# Shaping a nanobody against an ABC-three component system protein

The surface covered by this nanobody lay mainly along one helix of its target, the ABC-three component system middle component 1 from Bacillaceae. Exposed leucines sat there among charged and polar side chains, with a loop nearby.

Target sequence: MSNFNRVHNRLIQKNFTTLENEEVEREGFSLYVNETISVFLKQIHTELELENIKFYSNQIRLILLEQGKNIYNSYLIICADKEMDYEKFYMIERNNIVLRKYVVRDENDLNRIPFFR

Starting nanobody: EVQLVESGGGLVQAGGSLRLSCAASGFTGIIYFMTWYRQAPGKEREWVAAIIIDGKTAYADSVKGRFTISRDNSKNTVYLQMNSLKPEDTAVYYCNVESEDDGYNYVDYWGQGTQVTVSS

This is the structural model for those sequences.
């Protein structure tokens, strides 16, 4: 099972619904919402995609501002292959300047996400 | 020392135009996100417009089509061109800059504000 599908299934189990948004999809995200939380989900396949994390975060902030939504109730979940460099993922998750972020490489990584516990 | 200085406010009749400026100085990092907010008496501060480093912009519904945000990276300055002004646009306008300090800290800075008054 892909890590994208692991996160998708857990979001549905926790009563998130998908929300269609043309701008979000154009930027390569899938958007999930419940009453209070927005989750942007992105699958990556290369370490080069990690270098764009600030760009992704700022695009998400613009989308949230136009929707009148609070960035503090929003999350970016990045699905990655488990073979990718662990040190870079740790540094990404520590960077909370723009948006709270989690990297999922396997099932165990789901337990670190607050609204999945 | 980081400083944000807004200018360009004033008194204008409805239908008129103003251009606000916010000059940013003292930053050691890259400024990725610059924003205008406004606050009318007795109301909460509300978002007006934002611009990110690649030039993408976003606007609150109440100003879309009338206001234009832009930036001049050589001067570290953000502008807000306000056209077709309405009395409802009367407020103190604030510039906000969010900067990445060392990759791990979120720091935002606010200017002192500039008054915009639109008479009917």
């Amino acid at each position: 099972m892909s890590n994208f599908n692991r996160v998708h299934n857990r979001l549905i189990q926790k009563n998130f619904t998908t929300l269609e948004n043309e701008e979000v999809e154009r930027e390569g995200f899938s958007l999930y919402v419940n009453e209070t939380i927005s989750v942007f989900l992105k699958q990556i396949h290369t370490e080069l995609e990690l270098e764009n994390i600030k760009f992704y975060s700022n695009q998400i902030r613009l989308i949230l501002l136009e929707q009148g939504k609070n960035i503090y109730n929003s999350y970016l979940i990045i699905c990655a292959d488990k073979e990718m460099d662990y040190e870079k993922f740790y540094m990404i998750e520590r960077n909370n300047i723009v948006l709270r972020k989690y990297v999922v490489r396997d099932e165990n990584d789901l337990n670190r996400i607050p609204f999945f516990r | 020392e980081v400083q944000l200085v807004e200018s360009g406010g004033g008194l204008v009749q409805a239908g008129g135009s103003l251009r606000l400026s916010c000059a940013a100085s003292g930053f050691t990092g890259i400024i990725y996100f610059m924003t205008w907010y406004r606050q009318a008496p007795g109301k909460e501060r509300e978002w007006v417009a934002a611009i990110i480093i690649d030039g993408k912009t976003a606007y609150a519904d109440s100003v879309k089509g009338r206001f234009t945000i832009s930036r001049d990276n050589s001067k570290n300055t953000v502008y807000l061109q306000m056209n077709s002004l309405k009395p409802e646009d009367t407020a103190v306008y604030y510039c906000n800059v969010e900067s990445e300090d060392d990759g791990y800290n979120y720091v935002d800075y606010w200017g002192q504000g500039t008054q915009v008054t639109v008479s009917s």

None of these binders was made or assayed, so all structures and outcomes are computed. Numbering is sequential along each chain and follows no antibody scheme. Each mutant was built from and compared with the template, the best design up to that point.

## 1. F33D

F33D weakened predicted binding. In CDR1, F33 had rested against target N58, R61, L62 and L65, whereas the aspartate mutant could not be placed reliably. A short, charged side chain probably made a poor cover for the leucines.

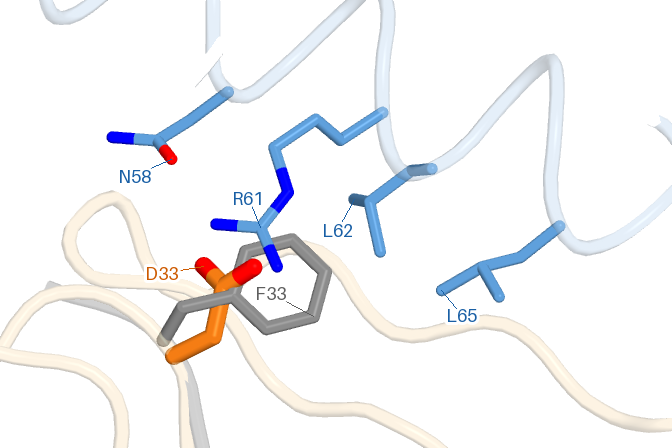
F33D laid onto the template's pose, with the old side chain gray, the new one orange, and target N58, R61, L62 and L65 blue. These views use one predicted model apiece and draw its polar contacts as dashes; the text counts only contacts that most of the models share.

## 2. E98D

E98D, it would seem, left predicted affinity higher. Both acids formed a salt bridge from CDR3 to target R61. Aspartate is one methylene shorter and may have held that bridge with less flexibility to lose. D98 entered the template.

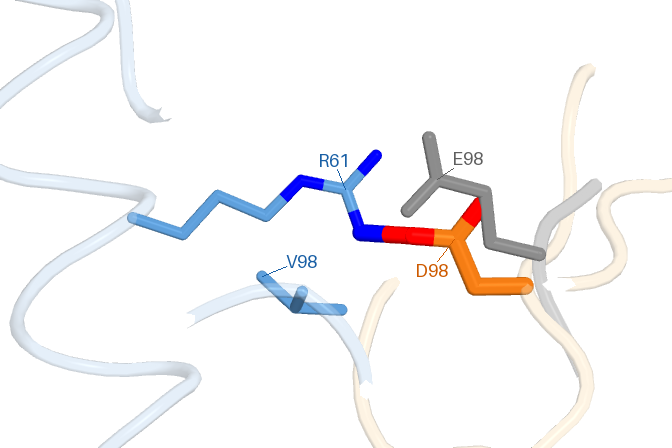
E98D beside target R61 and V98.

## 3. I52N/A58Y

Under I52N/A58Y, modelled binding was far worse. In CDR2, I52 had packed against target N58, Q59 and L62, and A58 against target L62 and E66. No dependable complex emerged. Lost hydrophobic contact or crowding by tyrosine could have been responsible.

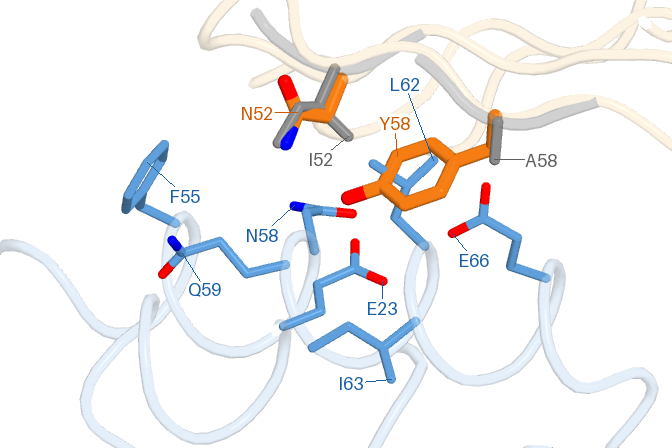
I52N/A58Y laid onto the template's pose, near target N58, Q59, L62 and E66.

## 4. Y32E/Y106I

Y32E/Y106I gave a binder predicted to be on par with the template. E32 kept the CDR1 contact with target K54 and added a hydrogen bond to target N58, while I106 in CDR3 still covered target I97 and V98. However, binder I52 lost target Q59, and binder D54 lost target F55. Gains and losses may have cancelled, and neither replacement was kept.

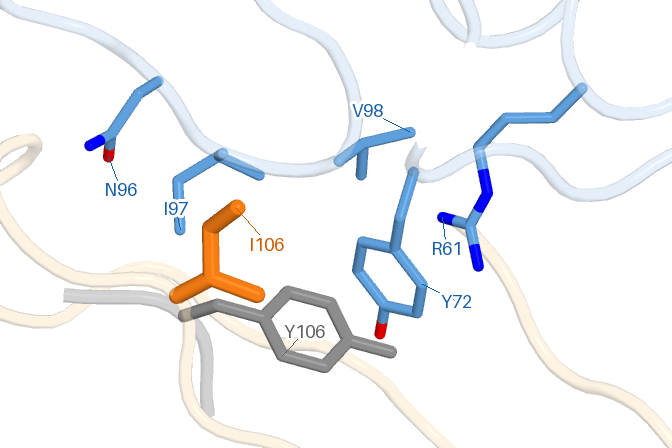
Y106I near target R61, I97 and V98.

## 5. F33Y

F33Y seemed to hurt predicted binding. The phenylalanine's packing against target N58, R61, L62 and L65 gave way to an uncertain pose. Tyrosine adds only a hydroxyl, which this particular template apparently accommodated poorly.

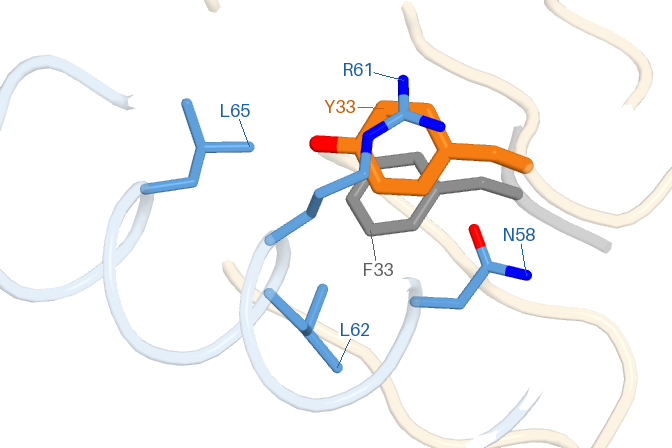
F33Y with target N58, R61, L62 and L65.

## 6. F33L/A58R

F33L/A58R rendered the nanobody a far less potent binder in the prediction. Both original residues had touched target L62, and the mutant had no trustworthy placement. Removing the aromatic ring or introducing a long cation may have disturbed the fit around that leucine.

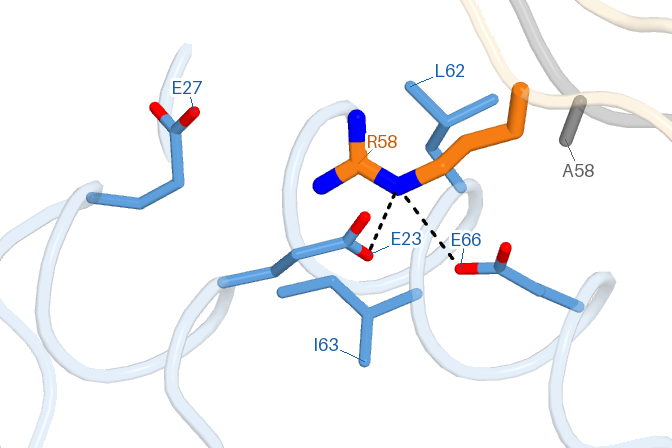
A58R near target E23, E27, L62 and E66.

## 7. F33V/D98Y

F33V/D98Y greatly weakened computed binding. Target R61 had been engaged by both F33 packing and the D98 salt bridge, and no convincing pose remained. Valine has less reach and tyrosine lacks the charge, so either could have contributed.

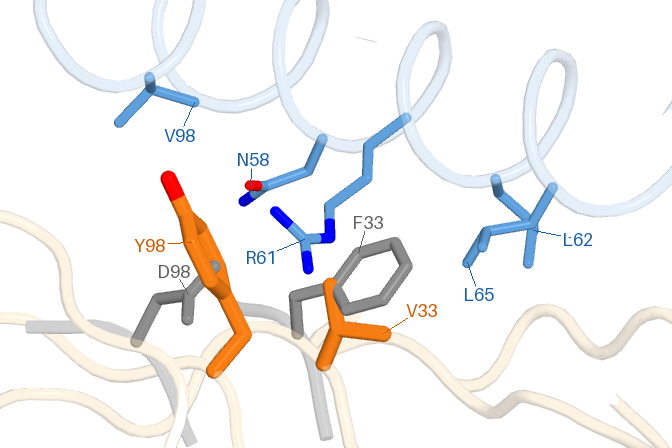
F33V/D98Y around target N58, R61, L62, L65 and V98.

## 8. G103D/Y104G

G103D/Y104G appeared to leave predicted affinity where it was. G103 had grazed target N95, while Y104 had no lasting partner. Afterwards G104 did the grazing and D103 had no stable contact. This stretch of CDR3 seemingly contributed little at this stage, and the template stood.

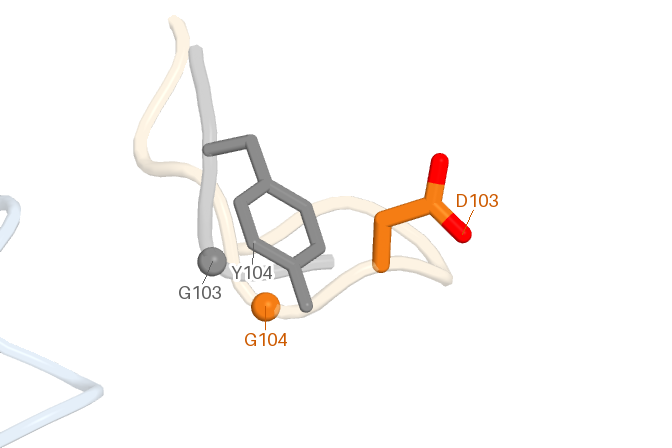
G103D/Y104G, with the old binder laid onto the new pose and no target residue near enough to draw.

## 9. Y32G/S99N

With Y32G/S99N, modelled binding was better. Y32 had leaned on target K54, whereas G32 only brushed target N58. Binder position 99 had no persistent contact before or after, but binder I53 gained packing against target F55. Removing the ring may have let the loops settle differently, although neither replacement was isolated. Both were carried forward.

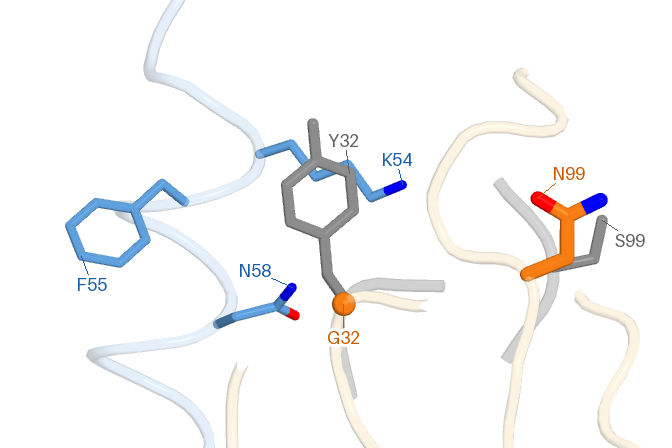
Y32G/S99N with target K54, F55 and N58.

## 10. A58Y/Y104G

A58Y/Y104G was predicted to give a much poorer binder than the template. A58 had sat against target L62 and E66, Y104 had skimmed target I97, and the mutant's pose was unresolved. Tyrosine at 58 had also featured in mutant 3, suggesting crowding without proving it.

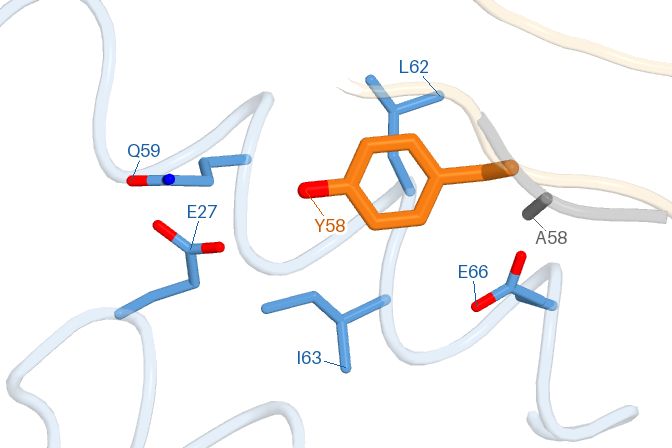
A58Y near target Q59, L62, I63 and E66.

## 11. G103N

G103N seemed not to matter for predicted binding. Faint contacts with target N95 and I97 were exchanged for a backbone hydrogen bond to target R94, and binder Y104 gained one to target N95. Such bonds replace bonds to water, which may explain the lack of net benefit. The template kept glycine.

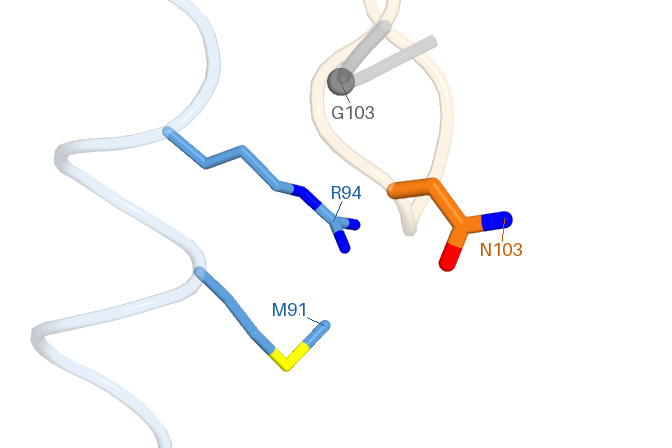
G103N near target M91 and R94, with the old binder laid onto the new pose.

## 12. A58V/G103S

A58V/G103S made the modelled binder neither more nor less potent. V58 preserved packing against target L62 and E66, suggesting room for a modest enlargement, while S103 lost glycine's light contacts. Binder D102 gained a salt bridge to target K54 and binder Y104 met target N95, but binder F33 left target L65. Neither replacement was retained.

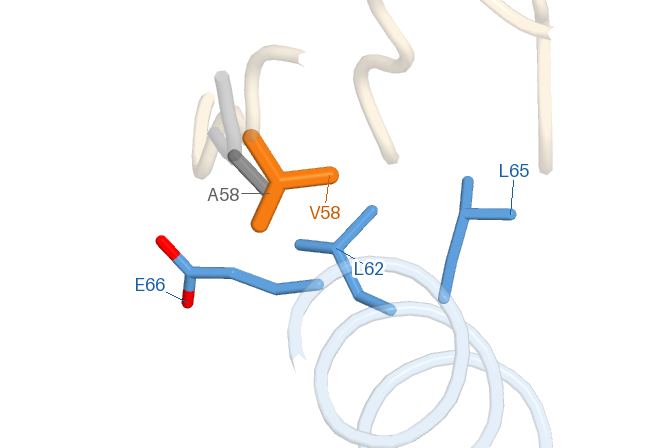
A58V beside target L62, L65 and E66.

## 13. F33Y/I53T

F33Y/I53T strengthened predicted binding. Y33 held target N58, R61 and L62 but lost L65. In CDR2, T53 only grazed target F55, where isoleucine had packed, and binder D54 came near the like-charged target E27.

These contacts do not explain the gain. Since F33Y alone had hurt in mutant 5, its effect may have depended on T53 or the intervening Y32G/S99N. Both replacements joined the template.

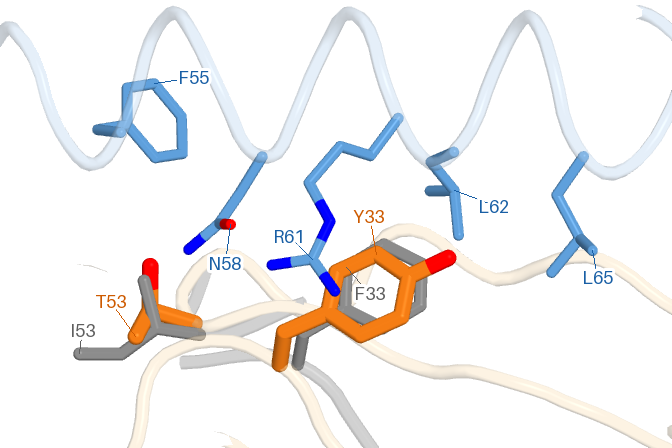
F33Y/I53T with target F55, N58, R61, L62 and L65.

## 14. Y33F/D54L

It would seem that Y33F/D54L left computed affinity lower. F33 regained target L65, and L54 kept the packing against target F55 while removing the charge near target E27. Both changes looked favorable, so the contacts leave this loss unexplained.

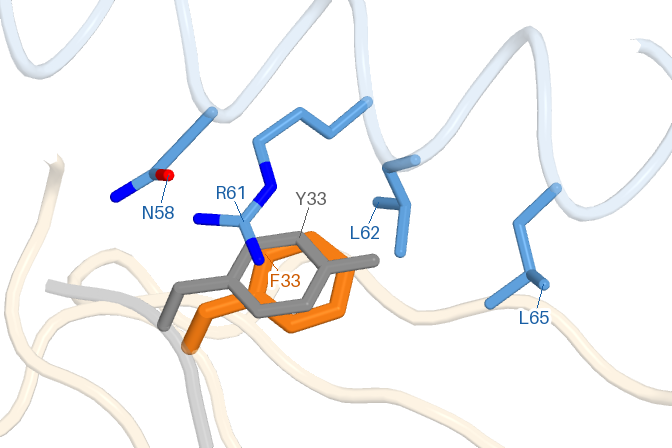
Y33F against target N58, R61, L62 and L65.

## 15. G32Q

Under G32Q, predicted binding was far worse. In this template G32 formed a backbone hydrogen bond to target N58, and with glutamine no reliable complex was found. Larger residues had fitted here earlier, so the interface may since have come to depend on glycine's close approach or backbone freedom.

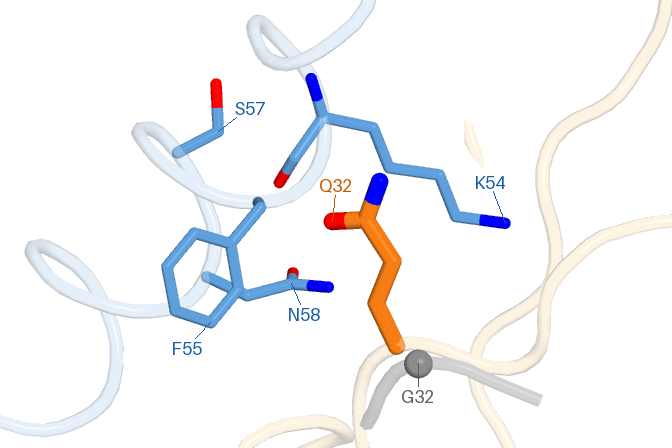
G32Q laid onto the template's pose, near target K54, F55, S57 and N58.

## 16. T57V/Y106F

T57V/Y106F yielded what was expected to be a poorer binder. V57 in CDR2 touched target L62 as lightly as threonine had. F106 packed against target R61, I97 and V98, where Y106 had lacked a stable contact in this template. Each replacement removed a hydroxyl, but the contacts offer no clear cause for the decline.

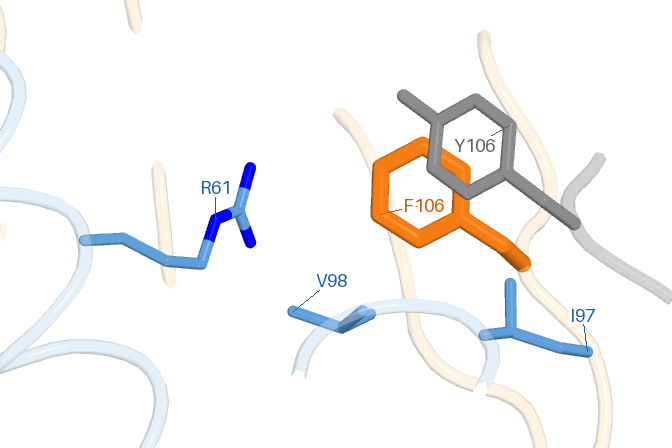
Y106F beside target R61, I97 and V98.

## 17. Y33D/D101I

Y33D/D101I seemed to hurt modelled binding severely. It removed both the ring lying on target N58, R61 and L62 and the CDR3 acid paired with target K54, leaving no credible pose. The result echoed F33D, though losing the salt bridge may also have mattered.

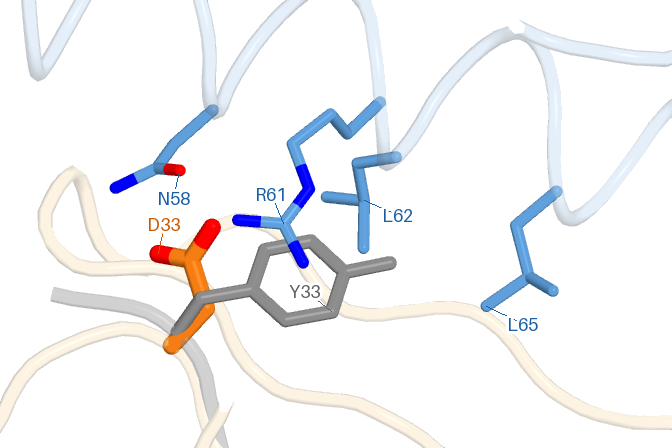
Y33D laid onto the template's pose, with target N58, R61, L62 and L65.

## 18. A58R/E100D

A58R/E100D rendered the binder less potent in the prediction. R58 retained packing against target L62 and E66 and added salt bridges to target E23 and E66. In CDR3, E100 had lightly touched target K54, N58, R61, N95 and V98, whereas D100 engaged target K54 through packing and a backbone hydrogen bond. Binder D54 also ceased to lie near target E27.

These apparent gains do not account for the outcome, though stripping water from charged groups can cost more than pairing them returns. The template was unchanged.

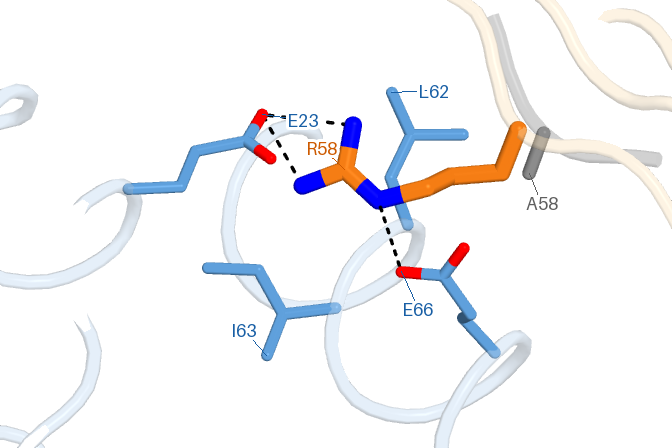
A58R among target E23, L62, I63 and E66.

## 19. G29F/G103N

G29F/G103N strengthened computed binding. Position 29 in CDR1 had no lasting target contact in either form, and position 103 shifted its light touch from target N95 to K88 and M91. Elsewhere, binder E100 gained a salt bridge to target K101, and binder D98 and D101 gained backbone hydrogen bonds to target R61 and K54, respectively. Binder D54 no longer sat close to target E27.

The benefit was plausibly indirect, through a repositioned CDR3. G103N alone had been neutral on an earlier template and G29F was never tried alone, so the credit cannot be divided. Both were kept.

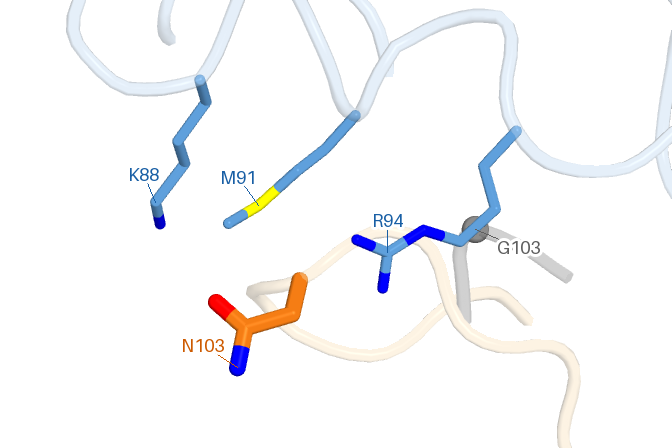
G103N near target K88, M91 and R94, with the old binder laid onto the new pose.

## What this target wants from a binder

Mutant 19 was the best design overall, carrying G29F/Y32G/F33Y/I53T/E98D/S99N/G103N. Its interface was modelled with confidence, and its predicted binding was far better than that of the starting nanobody.

Final sequence: EVQLVESGGGLVQAGGSLRLSCAASGFTFIIGYMTWYRQAPGKEREWVAAIITDGKTAYADSVKGRFTISRDNSKNTVYLQMNSLKPEDTAVYYCNVDNEDDNYNYVDYWGQGTQVTVSS

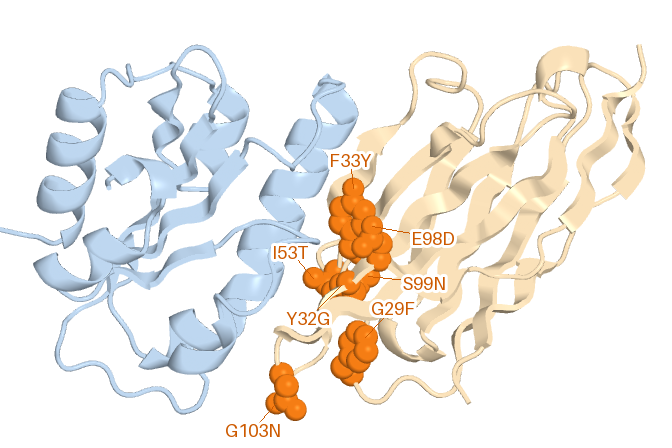
The final complex, with the target pale blue, the binder pale orange, and side chains that differ from the start as orange spheres.

The predictions favored close packing around target L62, supplied by an aromatic ring at binder position 33, a hydrophobic I52 and a small residue at 58. Framework W47 covered target L65 and E66 alongside. Once in place, glycine at binder position 32 was preferred to glutamine, with its backbone bonded to target N58.

Around this core, the favored design matched charges. Aspartate outperformed glutamate at binder position 98, opposite target R61. Binder E100 and D102 paired with target K101 and K54, and binder K56 and K64 with target E27 and E66. Binder Y104 finished against target K54, K88, M91, I92 and K101, and binder Y106 against target I97 and V98, though many of these contacts were never probed individually.

The predictions disfavored mutants with a nonaromatic residue at binder position 33, tyrosine or arginine at 58, or no acid at 98 or 101, with most of that evidence coming from paired replacements. Extra contacts alone did not ensure better predicted binding, and a replacement's value had to be judged in the template that carried it.